# Designing a minibinder against an Aha1-like domain

The target is the Activator of Hsp90 ATPase homologue 1/2-like C-terminal domain-containing protein from the Bacteroidota/Chlorobiota group.

Target sequence: MSDSIKLTATIPVTPKVVYNAWLNKDEHSAFTKSKAEITKQLHSNFSAFDGYITGRIELLHMNKRIFLTWRTTDFTEDQPDSNVELFFHKVAKGTKIELIHSNLPEGTADKYKKEWKDNYFNLLKAYFGNK

Starting minibinder, 93 residues: ETYILKKKSQIIDVDGKIVLKVQPDPEDPDELEIELINKSDEKVFVNVPQKDETVPDDFTVPKNLSVLLNVDSKGAKIKLRTESGKEVTFISQ

In silico complex, binder last:
């Protein structure tokens, strides 16, 4: 059995701005305050949080959707990568990010749900909220 | 070389190497949804200038892969360049 997560958050900038910030190594590093290596290139490998998170970009729908594989250093070698799908919906107050994170190791959903909120959504709100 | 994108479903094939599958976006009547398919053996560089913004969107499509994008159904421009230097422009009307 595997676990899954479904979360949303609203970020006060357009989909283009937050989508491209996510896929830019300098902006991703800036809003997380940790080293990220990522490019806007299909089938490229990425890392975030100084190598804690790694994966591969599997699908790009420009400014609308990213699908990627995802794992952390807490995954064991016999656990397959999980899947992350991010949707960037235009809304009146900016962008509603919808996260669907599936194929997580059983029992880990609550841990990673907290990490998504603390390490991505809250940081994005802080990064873009003072602009 | 320049191709015209119309507000209808269409397939544009550039020399059997670059294919655009274009359709009106079913959720936004003012946009075209495009699958940009790189059937070539080289990387394709893509630039999509935004109408109301000065910073263009740039990305790449690796060989034998595709990406999805939306553009305005009127006045949008998509510029492609291959590693070998071939250039193609698509304009929506």
């Amino acid at each position: 059995m595997s676990d899954s997560i479904k979360l949303t958050a609203t970020i006060p900038v357009t989909p283009k701005v937050v989508y491209n910030a996510w896929l830019n190594k300098d902006e991703h590093s800036a809003f997380t305050k940790s080293k990220a290596e990522i490019t806007k290139q299909l089938h490229s490998n990425f890392s975030a949080f100084d190598g804690y998170i790694t994966g591969r970009i599997e699908l790009l729908h420009m400014n609308k959707r990213i699908f990627l594989t995802w794992r952390t250093t807490d995954f064991t070698e016999d656990q397959p990568d999980s899947n992350v799908e991010l949707f960037f919906h235009k809304v009146a107050k900016g962008t509603k990010i919808e996260l669907i994170h599936s194929n997580l190791p059983e029992g880990t959903a609550d841990k990673y749900k907290k990490e998504w909120k603390d390490n991505y959504f809250n940081l994005l709100k802080a990064y873009f909220g003072n602009k | 070389e320049t191709y015209i994108l119309k507000k209808k479903s269409q397939i544009i094939d550039v020399d059997g190497k670059i294919v655009l599958k274009v359709q009106p976006d079913p959720e936004d009547p003012d946009e075209l949804e495009i699958e940009l398919i790189n059937k070539s053996d080289e990387k394709v560089f893509v630039n999509v200038p935004q109408k109301d913004e000065t910073v263009p969107d740039d990305f790449t499509v690796p060989k034998n892969l595709s990406v999805l994008l939306n553009v305005d159904s009127k006045g949008a421009k998509i510029k492609l360049r291959t590693e070998s230097g071939k250039e193609v422009t698509f304009i929506s009307q």

The site on the target includes helical residues Lys16, Tyr19 and Asn20, strand residues His43, Leu60, His61 and Lys64, and loop residues Asn24, Lys40, Gln41, Leu42, Met62 and Asn63. None of these binders has been made or tested, and all structures and outcomes are computed.

Each mutant carries one swap in the binder and is compared with the parent, the best design so far.

## Glu53 to Trp

If Glu53 becomes Trp, binding is predicted to fall sharply. Glu53 sits in a binder loop and only grazes target Lys16, yet the mutant has no reliable bound pose. A bulky ring may disturb the loop or remove a helpful negative charge, but so faint a contact cannot settle the cause.

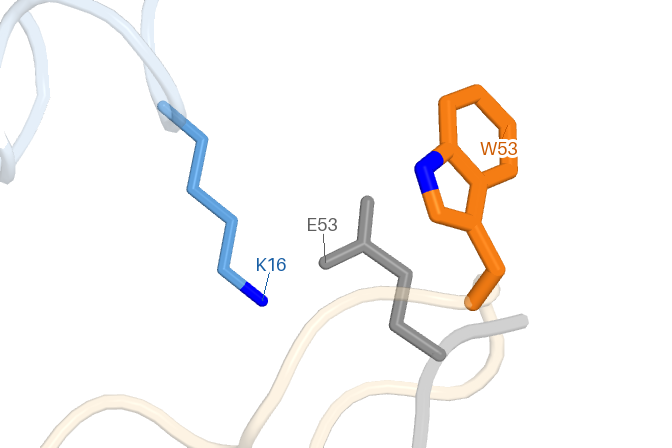
Glu53 to Trp near target Lys16, overlaid on the parent's pose, with the old side chain gray, the new one orange and target residues blue. The close-ups each come from a single predicted structure, whose polar contacts are dashed; only those that persist from model to model count as bonds in the text.

## Leu68 to Pro

Checked computationally, Leu68 to Pro looks like a major downgrade. Leu68, in the binder's seventh strand, makes backbone hydrogen bonds with target Leu60 and Met62 and rests against target His61. The mutant finds no convincing placement. Proline lacks an amide hydrogen and fits strands poorly, so it probably breaks this pairing.

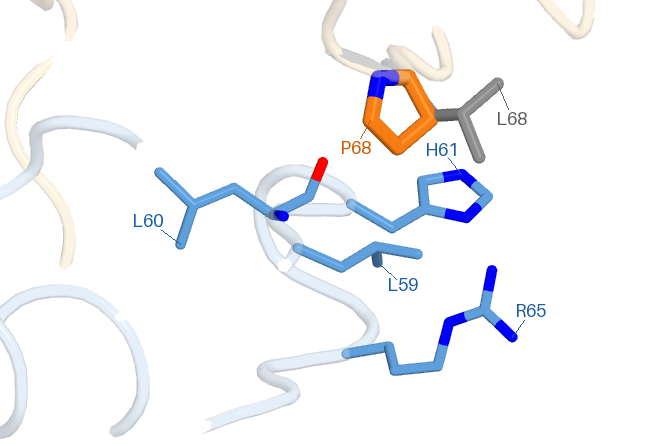
Leu68 to Pro, overlaid on the parent's pose, with target Leu59, Leu60, His61 and Arg65.

## Leu68 to Glu

Leu68 to Glu points to a large predicted loss of affinity. Glutamate can make the same backbone bonds as leucine, but again no dependable complex emerges. The side chain therefore seems to matter too, perhaps because a charged group is costly to bury against target His61.

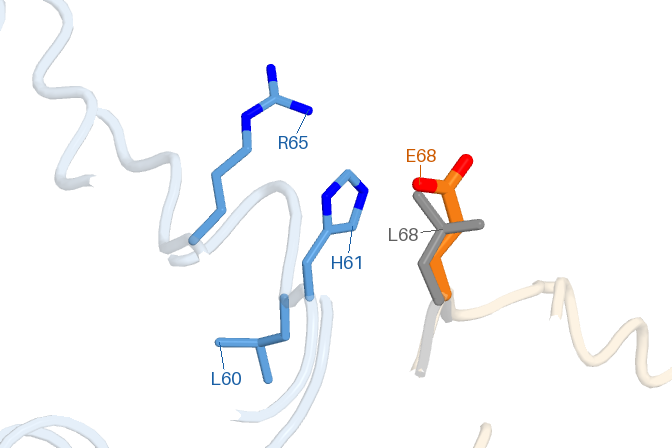
Leu68 to Glu, with target Leu60, His61 and Arg65.

## Phe59 to Tyr

With Phe59 changed to Tyr, modelled binding appears greatly enhanced. Phe59, in the binder's sixth strand, lies against target Lys40 and Met62. Tyrosine keeps both contacts and adds target Leu60. Nearby, binder Pro56 and Thr60 gain backbone hydrogen bonds to target Lys40, and Thr60 also meets target Gln41.

Binder Glu33 and Asn70 lose their packing against target His61 and Lys64, respectively. The added hydroxyl may seat this segment more snugly, outweighing those losses. This mutant becomes the parent.

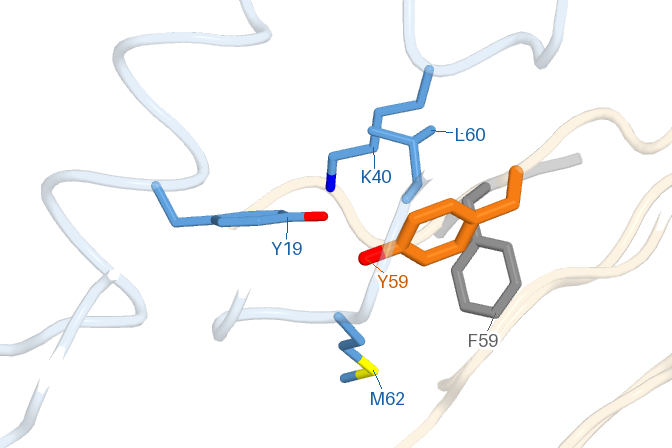
Phe59 to Tyr, with target Tyr19, Lys40, Leu60 and Met62.

## Val67 to Thr

The Val67 to Thr mutant is expected to bind far less tightly than the parent. Val67, in the seventh strand, nestles against target Leu42 and Leu60, whereas the mutant has no well-defined pose. Threonine has nearly the same shape, so the likely problem is a polar hydroxyl replacing a methyl between two leucines.

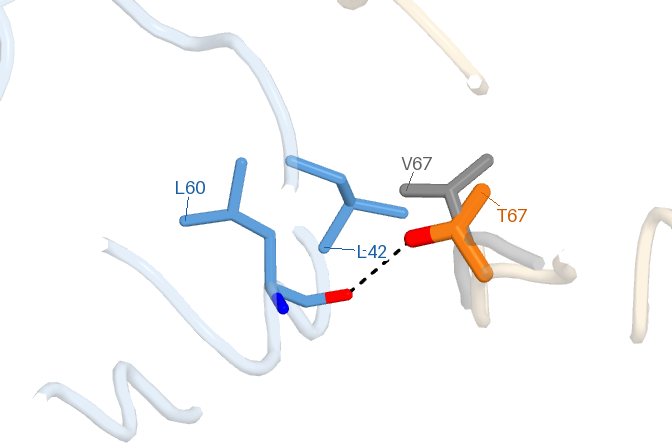
Val67 to Thr, with target Leu42 and Leu60.

## Ser66 to Gly

Changing Ser66 to Gly is predicted to weaken binding greatly. Both residues merely brush target Leu42, and binder Glu33 and Asn70 even recover their lost packing. The contacts do not explain the result. One possibility is that flexible glycine loosens the seventh strand.

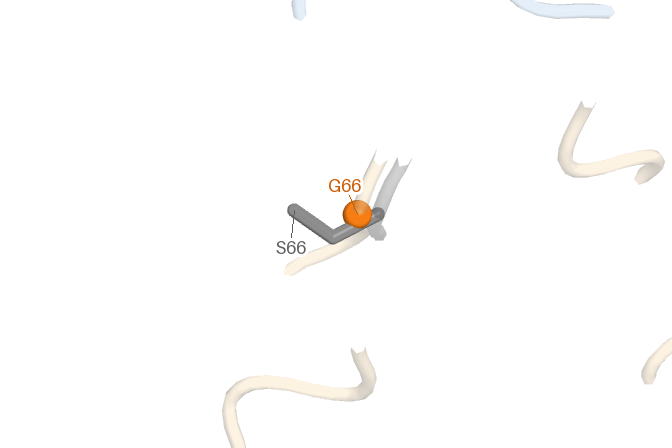
Ser66 to Gly, with no target residue close enough to be drawn.

## Thr60 to Ile

In the calculation, Thr60 to Ile looks like an upgrade. Either side chain at this sixth-strand position leans on target Gln41, while the backbone hydrogen-bonds to target Lys40 and Leu42. Elsewhere, binder Val55 loses contact with target Lys16 and Asn20.

No new contact accounts for the gain. Isoleucine keeps threonine's strand-favoring branch at the beta carbon and may offer a better nonpolar surface. The swap is carried forward alongside Tyr59.

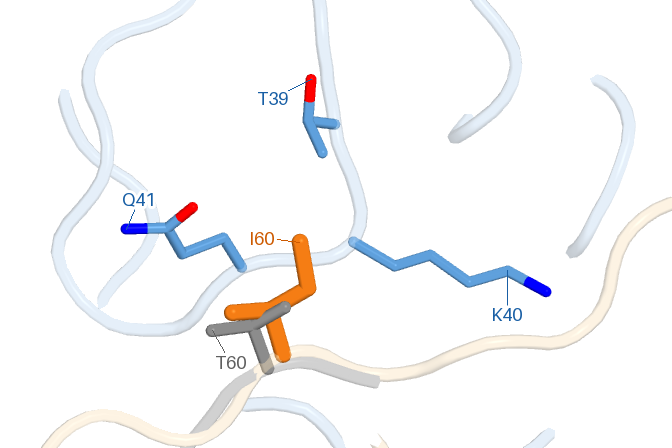
Thr60 to Ile, with target Thr39, Lys40 and Gln41.

## Leu65 to Gly

Leu65 to Gly signals a steep drop in computed affinity. Leu65, in the seventh strand, covers target Leu42 and His43, while glycine makes no lasting contact with the target. Removing the side chain presumably uncovers this patch and may also slacken the strand.

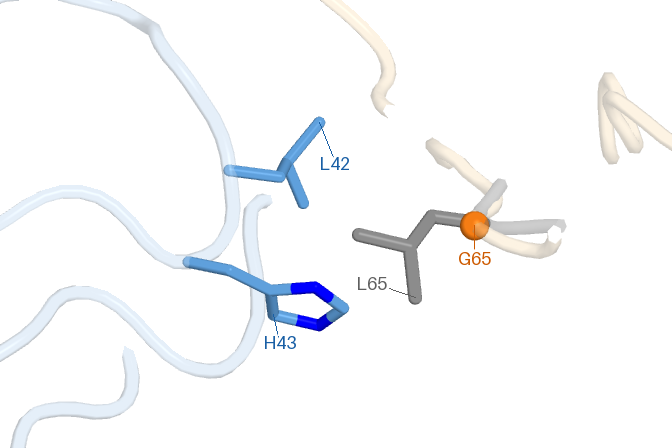
Leu65 to Gly, with target Leu42 and His43.

## Asp57 to Tyr

With Asp57 swapped to Tyr, predicted binding appears diminished. Asp57, in a binder loop, forms a salt bridge with target Lys40. Tyrosine gives that up and lies against target Asn20 instead. An acidic side chain seems to suit these polar surroundings better than a large ring.

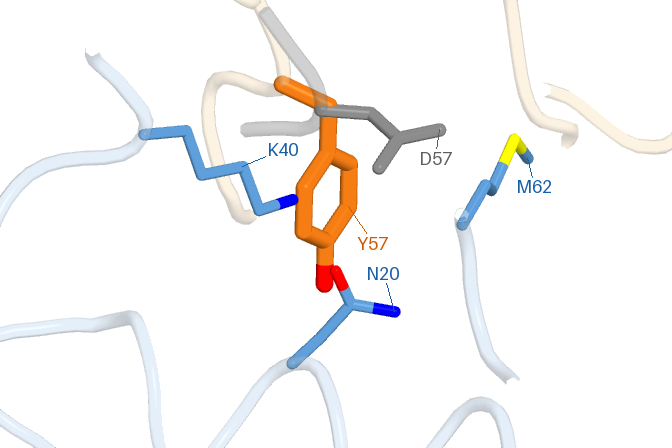
Asp57 to Tyr, with target Asn20, Lys40 and Met62.

## Ile60 to Tyr

The Ile60 to Tyr mutant is modelled as binding much more weakly than the parent. Ile60 pairs its backbone with target Lys40 and Leu42 and touches target Gln41, but with tyrosine no trustworthy pose is found. Threonine and isoleucine both fit here, suggesting that the position needs a compact, beta-branched residue.

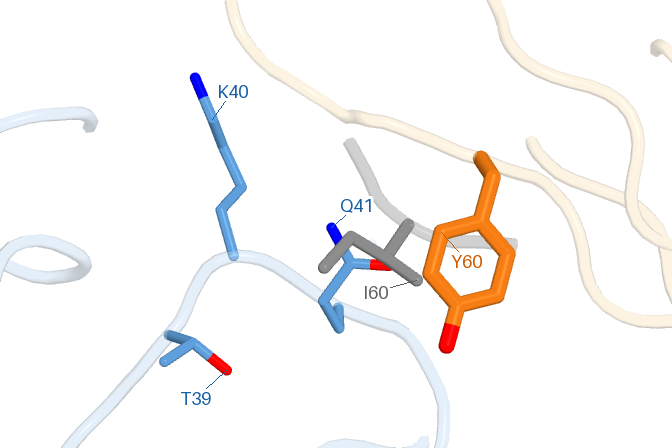
Ile60 to Tyr, with target Thr39, Lys40 and Gln41.

## Tyr59 to Leu

If Tyr59 is replaced by Leu, binding is expected to drop substantially. Leucine still meets target Lys40 and Leu60 but loses target Met62, which both aromatic residues reach. Binder Asp57 also trades its salt bridge for hydrogen bonds to target Asn24 and Lys40, the latter involving backbone. Hydrophobicity alone seems insufficient, and a broad ring probably fills the space better.

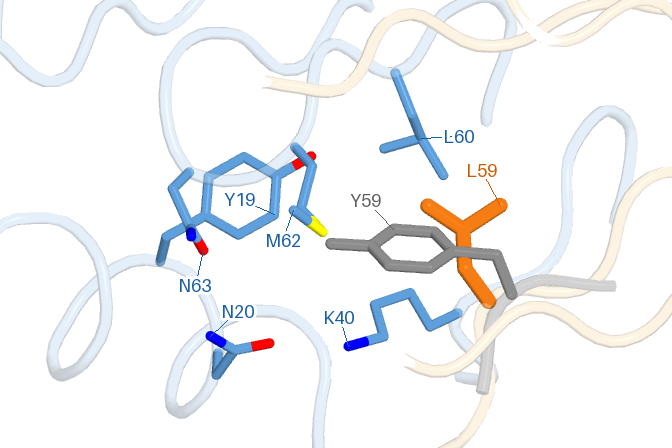
Tyr59 to Leu, with target residues including Tyr19, Lys40, Leu60 and Met62.

## Pro56 to Asp

Evaluated by computer, Pro56 to Asp comes out as an improvement. In the current parent, Pro56 is a loop residue with no persistent target contact, and aspartate only skims target Lys16, Asn20 and Lys40. Its neighbors change more. Binder Thr54 gains a hydrogen bond to target Lys16, while binder Asp57 exchanges its salt bridge for a hydrogen bond to target Asn24 and a backbone one to Lys40.

Removing proline may let the loop settle, and a negative charge should suit the two lysines. The same Asp57 rearrangement occurs in the Tyr59 to Leu mutant, so it does not guarantee a gain. Asp56 joins Tyr59 and Ile60 in the parent.

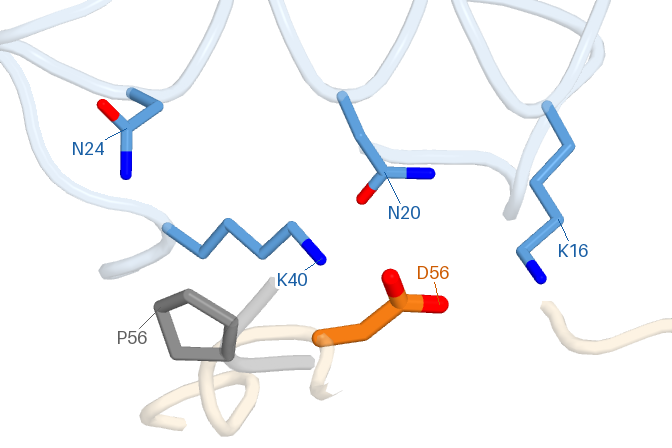
Pro56 to Asp, with target Lys16, Asn20, Asn24 and Lys40.

## Asp57 to Glu

Asp57 to Glu registers as roughly neutral for predicted affinity. Glutamate preserves the hydrogen bonds to target Asn24 and Lys40. Binder Thr54 loses its bond to target Lys16, while binder Glu33 regains contact with target His61. Either acid appears to serve, and the parent keeps Asp57.

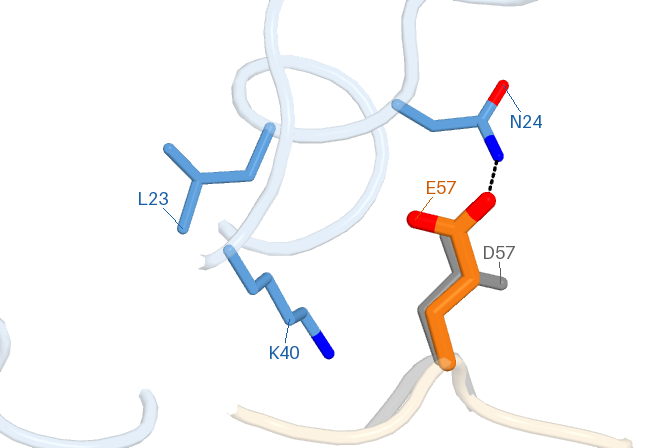
Asp57 to Glu, with target Leu23, Asn24 and Lys40.

## Pro62 to Thr

With Pro62 changed to Thr, computed binding appears severely reduced. Pro62, in the loop between the binder's sixth and seventh strands, presses against target Gln41 and Leu42. Threonine hardly reaches them, and binder Thr54 loses its bond to target Lys16. The proline ring probably supplies both a packing surface and a firm loop shape.

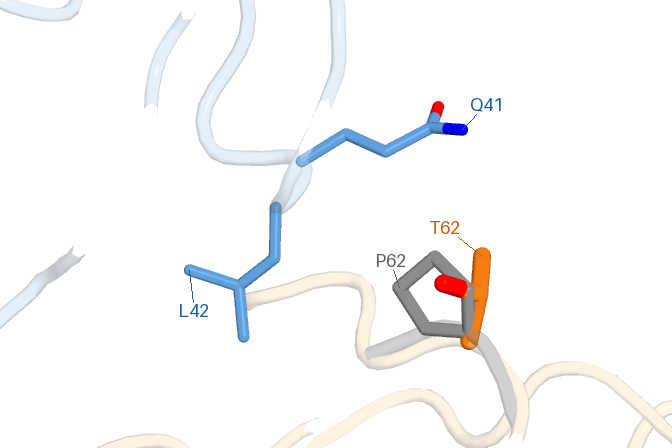
Pro62 to Thr, with target Gln41 and Leu42.

## Leu65 to Phe

The Leu65 to Phe mutant is predicted to bind about as tightly as the parent. Phenylalanine covers target Leu42 and His43 as leucine does. Binder Pro62 loses contact with target Gln41, and binder Glu33 picks up target His61. Together with the glycine result, this suggests a need for nonpolar bulk, with some freedom of shape. Leu65 stays.

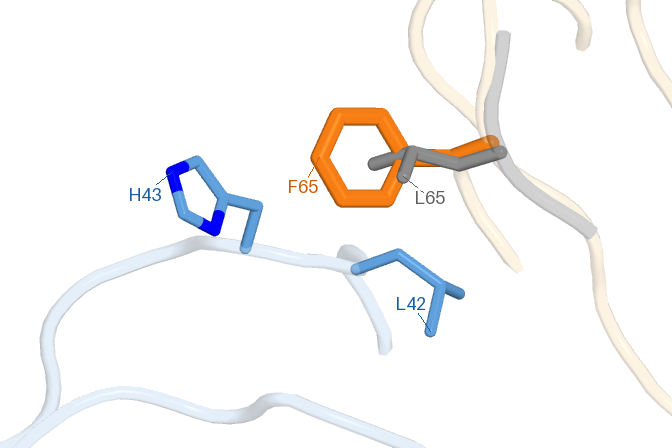
Leu65 to Phe, with target Leu42 and His43.

## Leu68 to Tyr

If Leu68 becomes Tyr, binding is expected to stay about level. Tyrosine retains the backbone bonds to target Leu60 and Met62 and the packing against target His61. It also reaches target Leu59, and binder Glu33 touches target His61, without a clear benefit. Unlike proline or glutamate, tyrosine offers both a normal backbone and a large uncharged side chain, which may be what this position requires. The parent keeps Leu68.

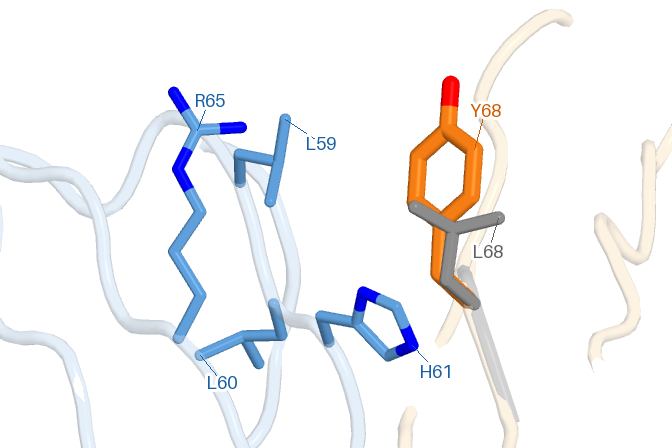
Leu68 to Tyr, with target Leu59, Leu60, His61 and Arg65.

## The final design

The best design combines Phe59 to Tyr, Thr60 to Ile and Pro56 to Asp. It has a confidently modelled interface and is predicted to bind far better than the starting binder.

Final sequence: ETYILKKKSQIIDVDGKIVLKVQPDPEDPDELEIELINKSDEKVFVNVPQKDETVDDDYIVPKNLSVLLNVDSKGAKIKLRTESGKEVTFISQ

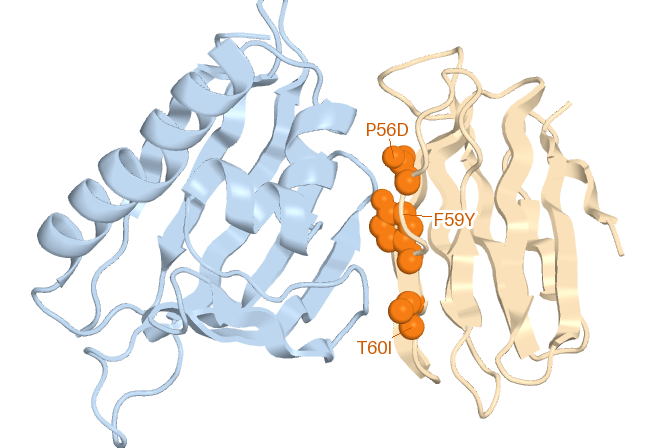
The final complex, with the target pale blue, the binder pale orange and the side chains that differ from the start as orange spheres.

## What this target wants

The predictions favor two stretches of backbone pairing, with binder position 60 against target Lys40 and Leu42, and binder position 68 against target Leu60 and Met62. Isoleucine does best of the residues tried at 60, while leucine or tyrosine serves at 68.

Around these anchors, the models favor an aromatic ring at binder position 59, preferably tyrosine, against target Lys40, Leu60 and Met62. Target Leu42 is best covered by nonpolar binder residues, with proline at 62, leucine or phenylalanine at 65, and valine at 67. Facing target Lys16, Asn24 and Lys40, the binder loop does well with aspartate at 56 and either acid at 57.

The predictions argue against bulky rings at binder positions 53, 57 and 60, leucine at 59, threonine at 62 or 67, glycine at 65 or 66, and proline or glutamate at 68. Even positions that scarcely touch the target, such as binder 53 and 66, deserve caution.